# Swaps in a nanobody against ribosome-binding factor A

The target is bacterial ribosome-binding factor A: MKLVTKRQARVGDLLARTIAEMIHRKIKDPRIDGVTITGVDVSMDLKIGRVFFCIHNEDNRDQAQQGLDSSAGYLRHELRKMLRLKNVPVLSFQYDTSFEYGSKIDSILEDIEKDEKPGS

The starting binder is a nanobody (VHH): QWQLVESGGGLVQAGGSLRLSCTASGFDFDLRNNAWYRQTAGNEREWVAFINTIVFILYAKSVKGRFTISRDNAKNTVYLQMNSLKPEDTAVYYCATTYRHTLKAEDYDYWGQGTPVTVSS

This is the structural model for those sequences.
């Protein structure tokens, strides 16, 4: 498992909080309405930021992905201005599946009606 | 030295409540995600609850609605409020921390020593 440095964690946390705020306040793309940013993992060289997201209505998952991808350049530009950073990581948006794995391993499946689709 | 210390475990009757605390020292606590795990003898650690650095919280199905995870960054402490306890909740409870966005136990780099919880029927 790769070690995560304090610098990676600090940049990741700053990006996550700032992106969440910008999505709420500045982006008017209806495709990303209802998106929640769940975290940002920044590469060791600080060049790439993987931005994890979820959305309440999973039917809109693909639309949210598309909207976030189309906004990535704008968000990166705004982050550079707001945070006064010369080298803002390239943003790569990824639907957050980490907690689907945890939920499936837990005994939680025995109590859940089947709303989760395996093929999504 | 980096440490996580759990406290608040003990013996309680079914239907009762306990509040576990996990206090961190030597960490950048406010940059770390935290989780509670539990373990019974002869079994692997089982994830219970997760809280990130922002607002994201998730619970295992077996405890959802009964347990509440919270954090107090000023005190470097994570809490697990356990209500409506069942004998099945009997375990050693561990807190753990990571910079990563994950529920996989192997991705957590610091663990407490554990606090035992016994729920009698």
């Amino acid at each position: 498992m790769k070690l995560v440095t304090k610098r990676q964690a600090r940049v990741g946390d700053l990006l996550a909080r700032t992106i969440a705020e910008m999505i709420h306040r500045k982006i008017k793309d209806p495709r990303i309405d209802g998106v929640t940013i769940t975290g940002v993992d920044v590469s060791m060289d600080l060049k790439i930021g993987r931005v994890f997201f979820c959305i309440h209505n999973e039917d809109n998952r693909d639309q949210a992905q598309q909207g976030l991808d189309s906004s990535a350049g704008y968000l990166r530009h705004e982050l550079r201005k707001m945070l006064r950073l010369k080298n803002v990581p390239v943003l790569s948006f990824q639907y957050d599946t980490s907690f689907e794995y945890g939920s499936k391993i837990d005994s939680i499946l025995e109590d859940i009606e089947k709303d989760e689709k395996p093929g999504s | 030295q980096w440490q996580l210390v759990e406290s608040g475990g003990g013996l309680v009757q079914a239907g009762g409540s306990l509040r576990l605390s996990c206090t961190a020292s030597g960490f950048d606590f406010d940059l770390r995600n935290n989780a509670w795990y539990r373990q019974t003898a002869g079994n692997e650690r089982e994830w219970v609850a997760f809280i990130n650095t922002i607002v994201f919280i998730l619970y295992a199905k077996s405890v959802k609605g009964r347990f509440t995870i919270s954090r107090d960054n000023a005190k470097n402490t994570v809490y697990l409020q356990m209500n409506s306890l069942k004998p099945e909740d009997t375990a050693v409870y561990y807190c753990a921390t990571t910079y990563r966005h994950t529920l996989k136990a192997e991705d957590y780099d610091y663990w407490g020593q554990g606090t035992p919880v016994t729920v009698s029927s």

Residues are numbered sequentially along each chain, without an antibody numbering scheme. All structures and effects on binding are a prediction model's presumably reasonable guesses, and none is measured.

## The site

On the target, the site spans a helical stretch from Thr5 to Arg17, a strand surface including Thr38, Asp41, Val42 and Phe52, the loop residue Asp96, and a later helix carrying Ser98 and Phe99.

The nanobody's CDR1 loop meets the early helix, while CDR2 reaches from there to target Thr38 and Phe99. CDR3 touches the target's N-terminal end, the strands and the later helix. Each variant makes one or two swaps in the working design, meaning the best binder so far.

## Variant 1: H101Q

Binder His101, in CDR3, hydrogen-bonds to target Thr38 and Asp96 and lies against target Phe52 and Phe99. The predicted outcome of H101Q is a loss of binding.

Gln101 cannot be placed with confidence. Glutamine can form hydrogen bonds but has no ring, so polarity alone may be insufficient here. The starting sequence remains the working design.

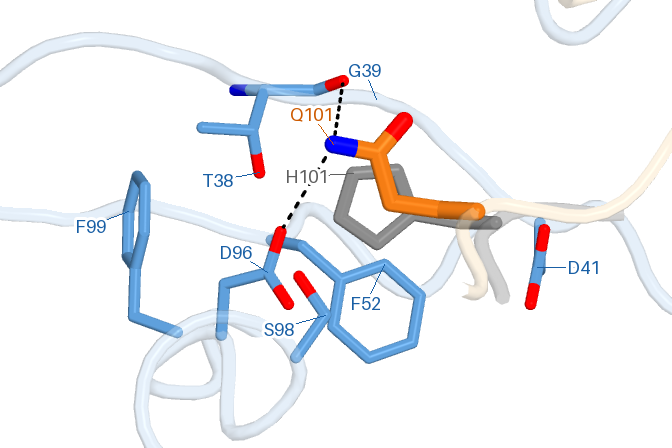
H101Q, with the old side chain in gray, the new one in orange, and target residues including Thr38, Asp96 and Phe99 in blue. Here and below, any dashes link polar atoms that lie close in one sampled model; the discussion ignores those that don't recur across predictions.

## Variant 2: L58A and L103P

Binder Leu58 in CDR2 and Leu103 in CDR3 both touch target Phe99. Predicted binding after L58A and L103P is better than that of the working design, and both are carried forward.

Ala58 still touches target Phe99, and Pro103 covers target Ser98 as well. Binder Trp47, in the framework, also meets Phe99, while binder Ile54 loses target Ala16. Smaller side chains may let the phenyl ring settle closer, and proline may stiffen the loop, but neither swap can take sole credit.

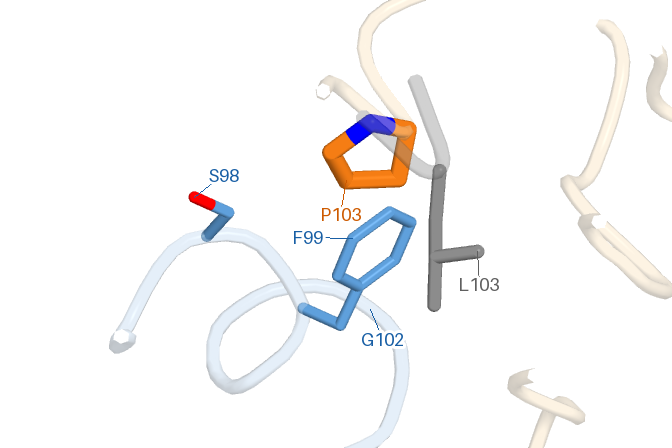
L103P beside target Ser98, Phe99 and Gly102.

## Variant 3: H101F

Binder His101 now rests against target Thr38, Phe52 and Phe99, hydrogen-bonding to target Asp96 and, through its own backbone, to target Asp41. The prediction classes H101F as strongly affinity-reducing.

No reliable binding arrangement emerges. Phenylalanine keeps an aromatic ring but lacks its nitrogens, which probably leaves the target's Asp96 without a partner. Histidine stays.

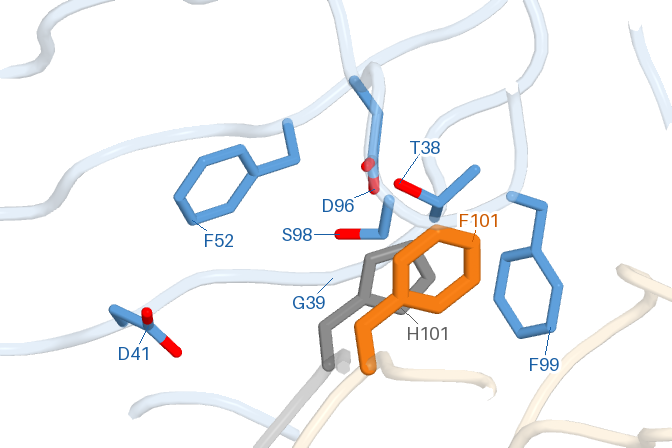
H101F among target Thr38, Phe52, Asp96 and Phe99.

## Variant 4: N34M and P103L

Binder Asn34, in CDR1, has no lasting target contact, while Pro103 touches target Ser98 and Phe99. No real effect on affinity is expected from N34M with P103L, and the pair is set aside.

Met34 also stays clear of the target, and Leu103 touches only target Phe99. Binder Ile54 regains target Ala16, and binder His101 bonds to the backbone of target Thr38. These gains and losses may cancel.

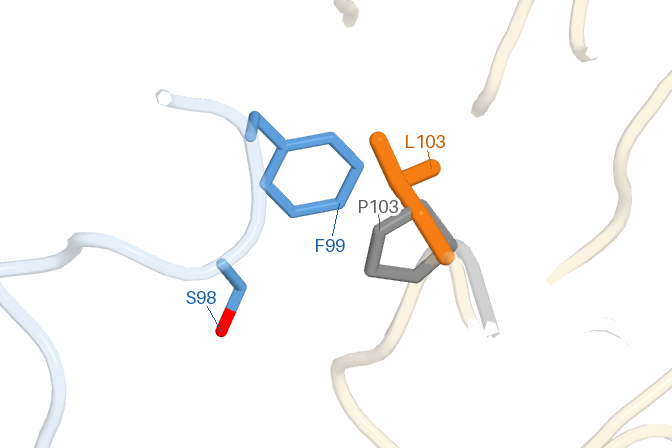
P103L next to target Ser98 and Phe99.

## Variant 5: I54G and I57R

In CDR2, Ile54 leans on target Arg17, whereas Ile57 has no regular partner. The computed outcome of I54G with I57R is no real change in binding, so the working design stands.

Neither new residue holds a target contact. The packing against Arg17 seems dispensable in this setting, unless the second swap compensates for it.

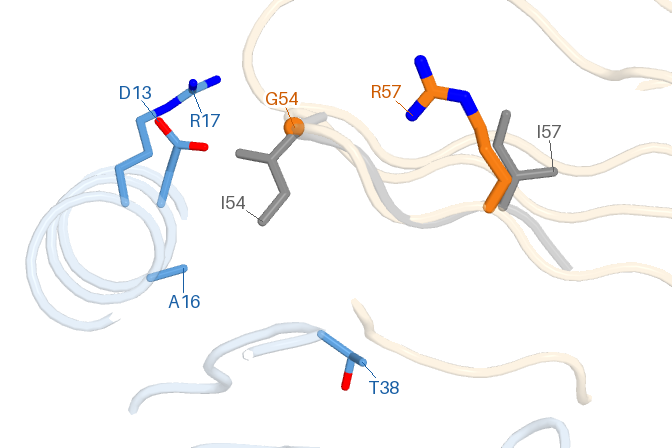
I54G and I57R with target Asp13, Ala16, Arg17 and Thr38.

## Variant 6: A58G and H101K

Binder Ala58 touches target Phe99, and His101 spans the target's strands, Asp96 and Phe99. Modelled binding after A58G and H101K is worse than that of the working design, and both are dropped.

Gly58 loses its contact. Lys101 touches target Thr38, forms a salt bridge with Asp96 and hydrogen-bonds to Ser98, but gives up target Asp41, Phe52 and Phe99. A charge pair apparently cannot repay the packing lost across the two positions.

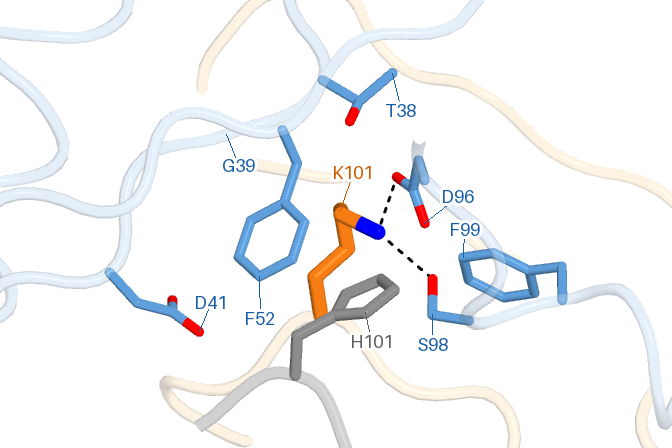
H101K amid target Thr38, Asp96, Ser98 and Phe99.

## Variant 7: N34M and R100W

Binder Asn34 does not engage the target. Arg100, in CDR3, bonds to the backbone of target Lys2 and touches target Val4. N34M with R100W is predicted to be affinity-enhancing, and both enter the working design.

The binder shifts, and Trp100 lies against target Val4, Asp41 and Val42. Target Lys6 regains a salt bridge with binder Asp28 and loses contact with binder Tyr99. The broad indole plausibly suits the strand surface, though Met34, still without a contact, could contribute indirectly.

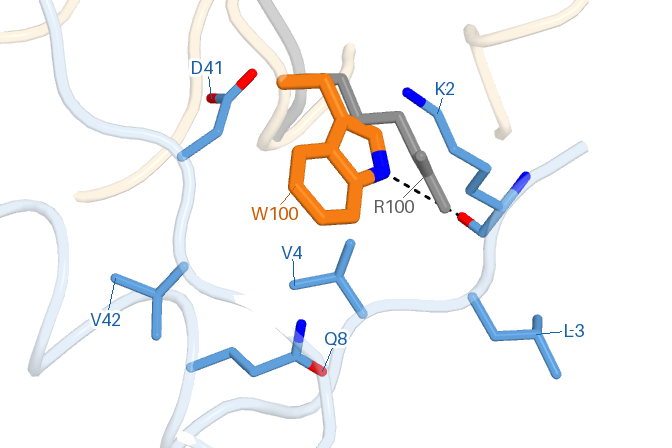
R100W near target Lys2, Val4, Asp41 and Val42.

## Variant 8: H101F

In the shifted complex, binder His101 sits among target Thr38, Phe52 and Phe99, still bonded to target Asp41 and Asp96. The expected effect of H101F on affinity is severely detrimental.

The model cannot settle on a placement, and the swap is rejected. The neighboring tryptophan does not seem to relieve the need for a polar ring.

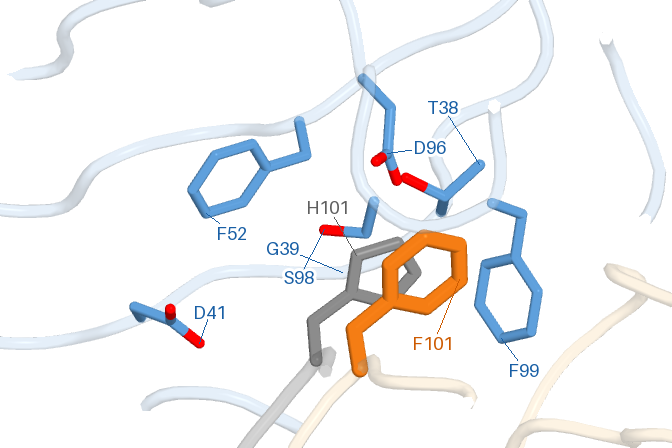
H101F with target Asp41, Phe52 and Asp96.

## Variant 9: T53N and H101F

Binder Thr53, in CDR2, hydrogen-bonds to target Asp13 and uses its backbone to bond to target Arg17. His101 has the partners just described. The predicted outcome of T53N with H101F is a large loss of binding, and neither is kept.

Both new residues have uncertain positions. Because H101F alone is so damaging, this variant says little about Asn53.

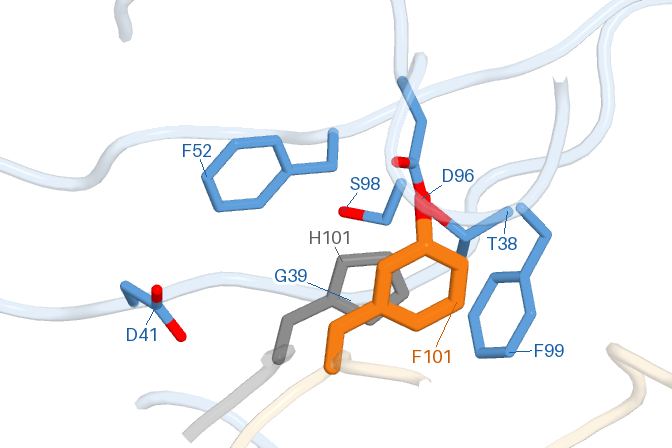
H101F, one swap of the pair, beside target Thr38, Asp96 and Phe99.

## Variant 10: H101K

This swap replaces binder His101, with its bond to target Asp96 and its aromatic packing, while retaining Ala58. Computed binding after H101K is far worse than that of the working design, which stays as it is.

Unlike in variant 6, lysine finds no dependable position. A flexible, charged chain is probably a poor substitute for a compact ring, although the contacts do not explain why the loss is larger here.

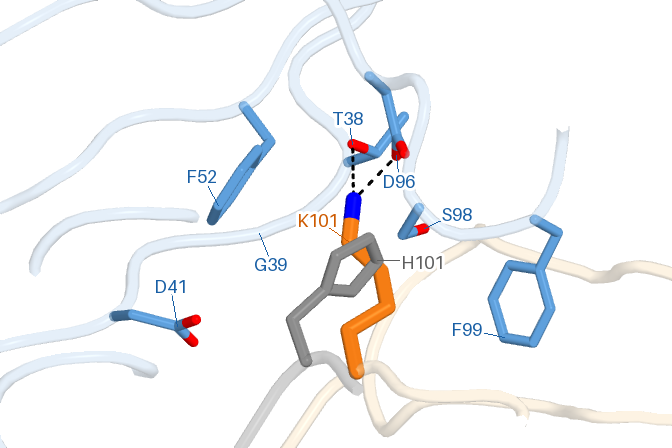
H101K among target Phe52, Asp96 and Phe99.

## Variant 11: Y99I

Binder Tyr99, in CDR3, touches target Val4 and Ala9. The model classes Y99I as affinity-enhancing, and it is carried forward.

The binder shifts again, with Ile99 against target Thr5, Gln8 and Ala9. These residues share one face of the early helix, and a short, branched side chain likely fits there more closely than a long phenol.

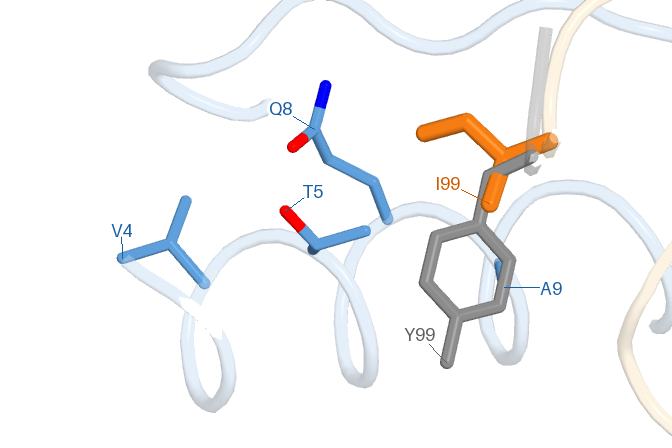
Y99I against target Val4, Thr5, Gln8 and Ala9.

## Variant 12: P103L

Binder Pro103 rests on target Ser98 and Phe99. The predicted effect of P103L on affinity is detrimental, so proline stays.

Leu103 keeps only target Phe99. Losing the serine contact or proline's rigidity may be the cost. The same swap with N34M makes no real difference in variant 4, so the preference appears to depend on the rest of the binder.

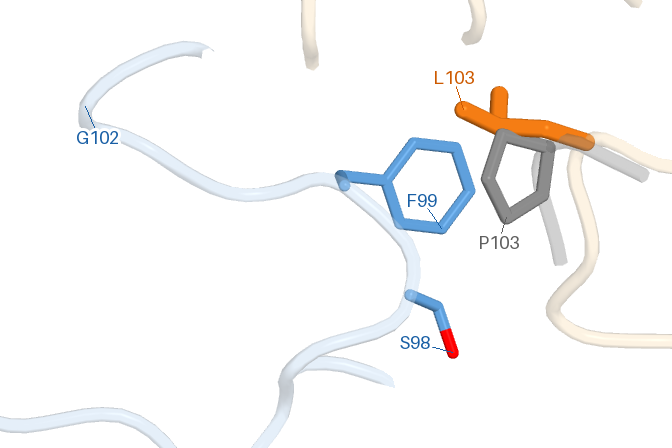
P103L alongside target Ser98, Phe99 and Gly102.

## Variant 13: I54G and I99Y

Binder Ile54 touches target Ala16 and Arg17, and Ile99 meets target Thr5, Gln8 and Ala9. The modelled outcome of I54G with I99Y is a loss of binding, and both isoleucines remain.

Gly54 has no stable contact, and Tyr99 returns to target Val4 and Ala9. Undoing variant 11 could account for the loss, leaving glycine's share unclear.

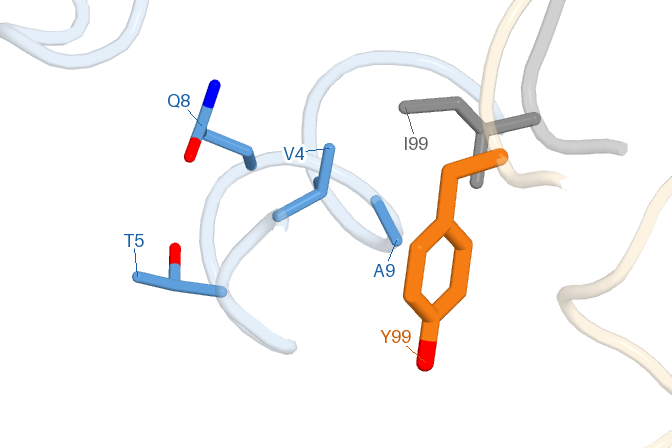
I99Y beside target Val4, Thr5, Gln8 and Ala9.

## Variant 14: H101F

With Ile99 in place, binder His101 still bonds to target Asp41 and Asp96 and touches target Thr38, Phe52 and Phe99. Binding after H101F is predicted to be far worse than that of the working design.

Again there is no trustworthy placement, consistent with a need for histidine's hydrogen bonding or smaller size. The swap is discarded.

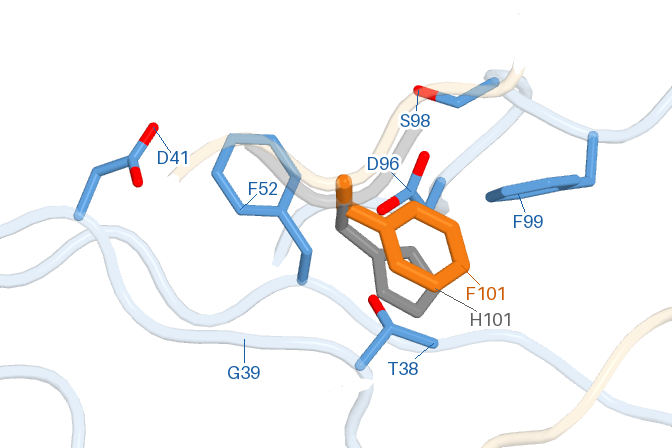
H101F surrounded by target Thr38, Asp41, Phe52 and Asp96.

## Variant 15: H101Y and K104Y

Binder His101 occupies that same niche by target Asp96, while Lys104, also in CDR3, has no consistent contact. H101Y with K104Y is computed to be strongly affinity-reducing, and neither is adopted.

Neither tyrosine can be positioned reliably. Tyr101 may be too bulky despite its polar hydroxyl, but harm from Tyr104 cannot be excluded.

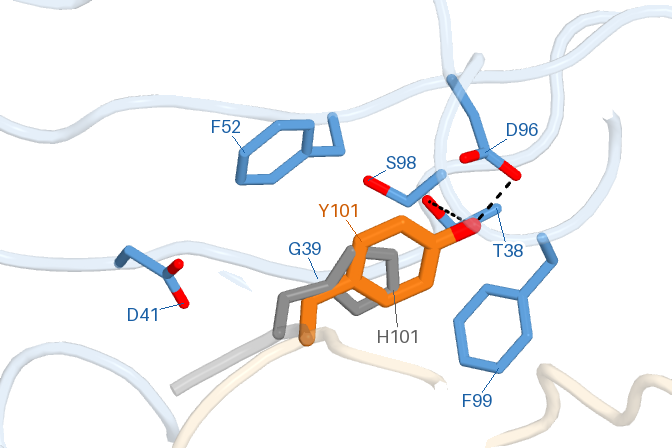
H101Y among target Thr38, Phe52, Asp96 and Phe99.

## Variant 16: Y110R

Binder Tyr110, at the end of CDR3, makes no sustained contact with the target. No real effect on affinity is expected from Y110R, and it is not retained.

The binder shifts, but Arg110 gains no steady partner, which probably explains why the added charge matters little.

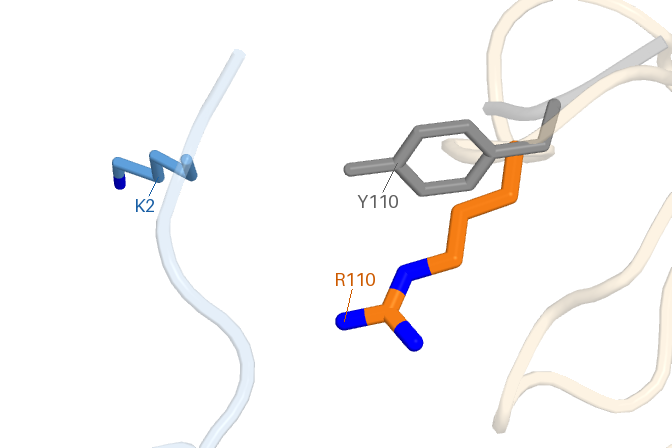
Y110R with target Lys2.

## Variant 17: F56Y

Binder Phe56, in CDR2, lies against target Thr38 and Phe99. The predicted outcome of F56Y is no real change in binding, so phenylalanine stays.

Tyr56 touches the same residues. The shared ring presumably does the work, with the hydroxyl merely tolerated.

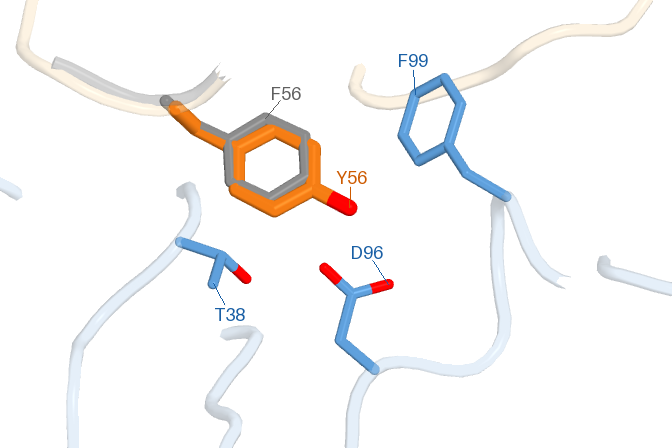
F56Y near target Thr38, Asp96 and Phe99.

## The best design

The best design is variant 11, carrying N34M, L58A, Y99I, R100W and L103P: QWQLVESGGGLVQAGGSLRLSCTASGFDFDLRNMAWYRQTAGNEREWVAFINTIVFIAYAKSVKGRFTISRDNAKNTVYLQMNSLKPEDTAVYYCATTIWHTPKAEDYDYWGQGTPVTVSS

Its predicted binding is far better than that of the starting binder, and its interface is modelled with confidence.

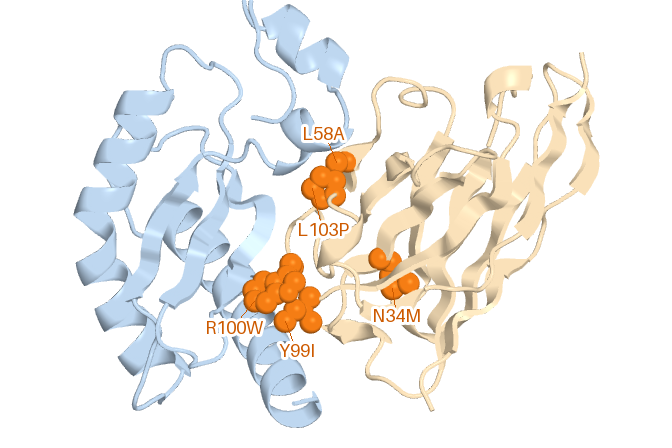
The whole final complex, with the target in pale blue, the binder in pale orange and side chains that differ from the start as orange spheres.

## What this target wants from a binder

Above all, the predictions favor histidine at binder position 101, where a small polar ring can bond to target Asp96 while fitting against target Thr38, Phe52 and Phe99. Every variant with glutamine, phenylalanine, lysine or tyrosine there fares worse, so these are the swaps to avoid.

Around target Phe99, they favor a nonpolar cradle of binder Trp47, Phe50 and either phenylalanine or tyrosine at 56, completed by the compact pair Ala58 and Pro103. Returning to leucine at 103 is unfavorable in the best design.

Against the early helix, they prefer isoleucine to tyrosine at binder position 99. Next to it, the broad Trp100, adopted together with Met34, covers target Asp41 and Val42. Binder Asp28, Asn52 and Thr53 supply polar links, though no variant isolates their worth, and the swaps tried at binder positions 57 and 110 bring no predicted gain.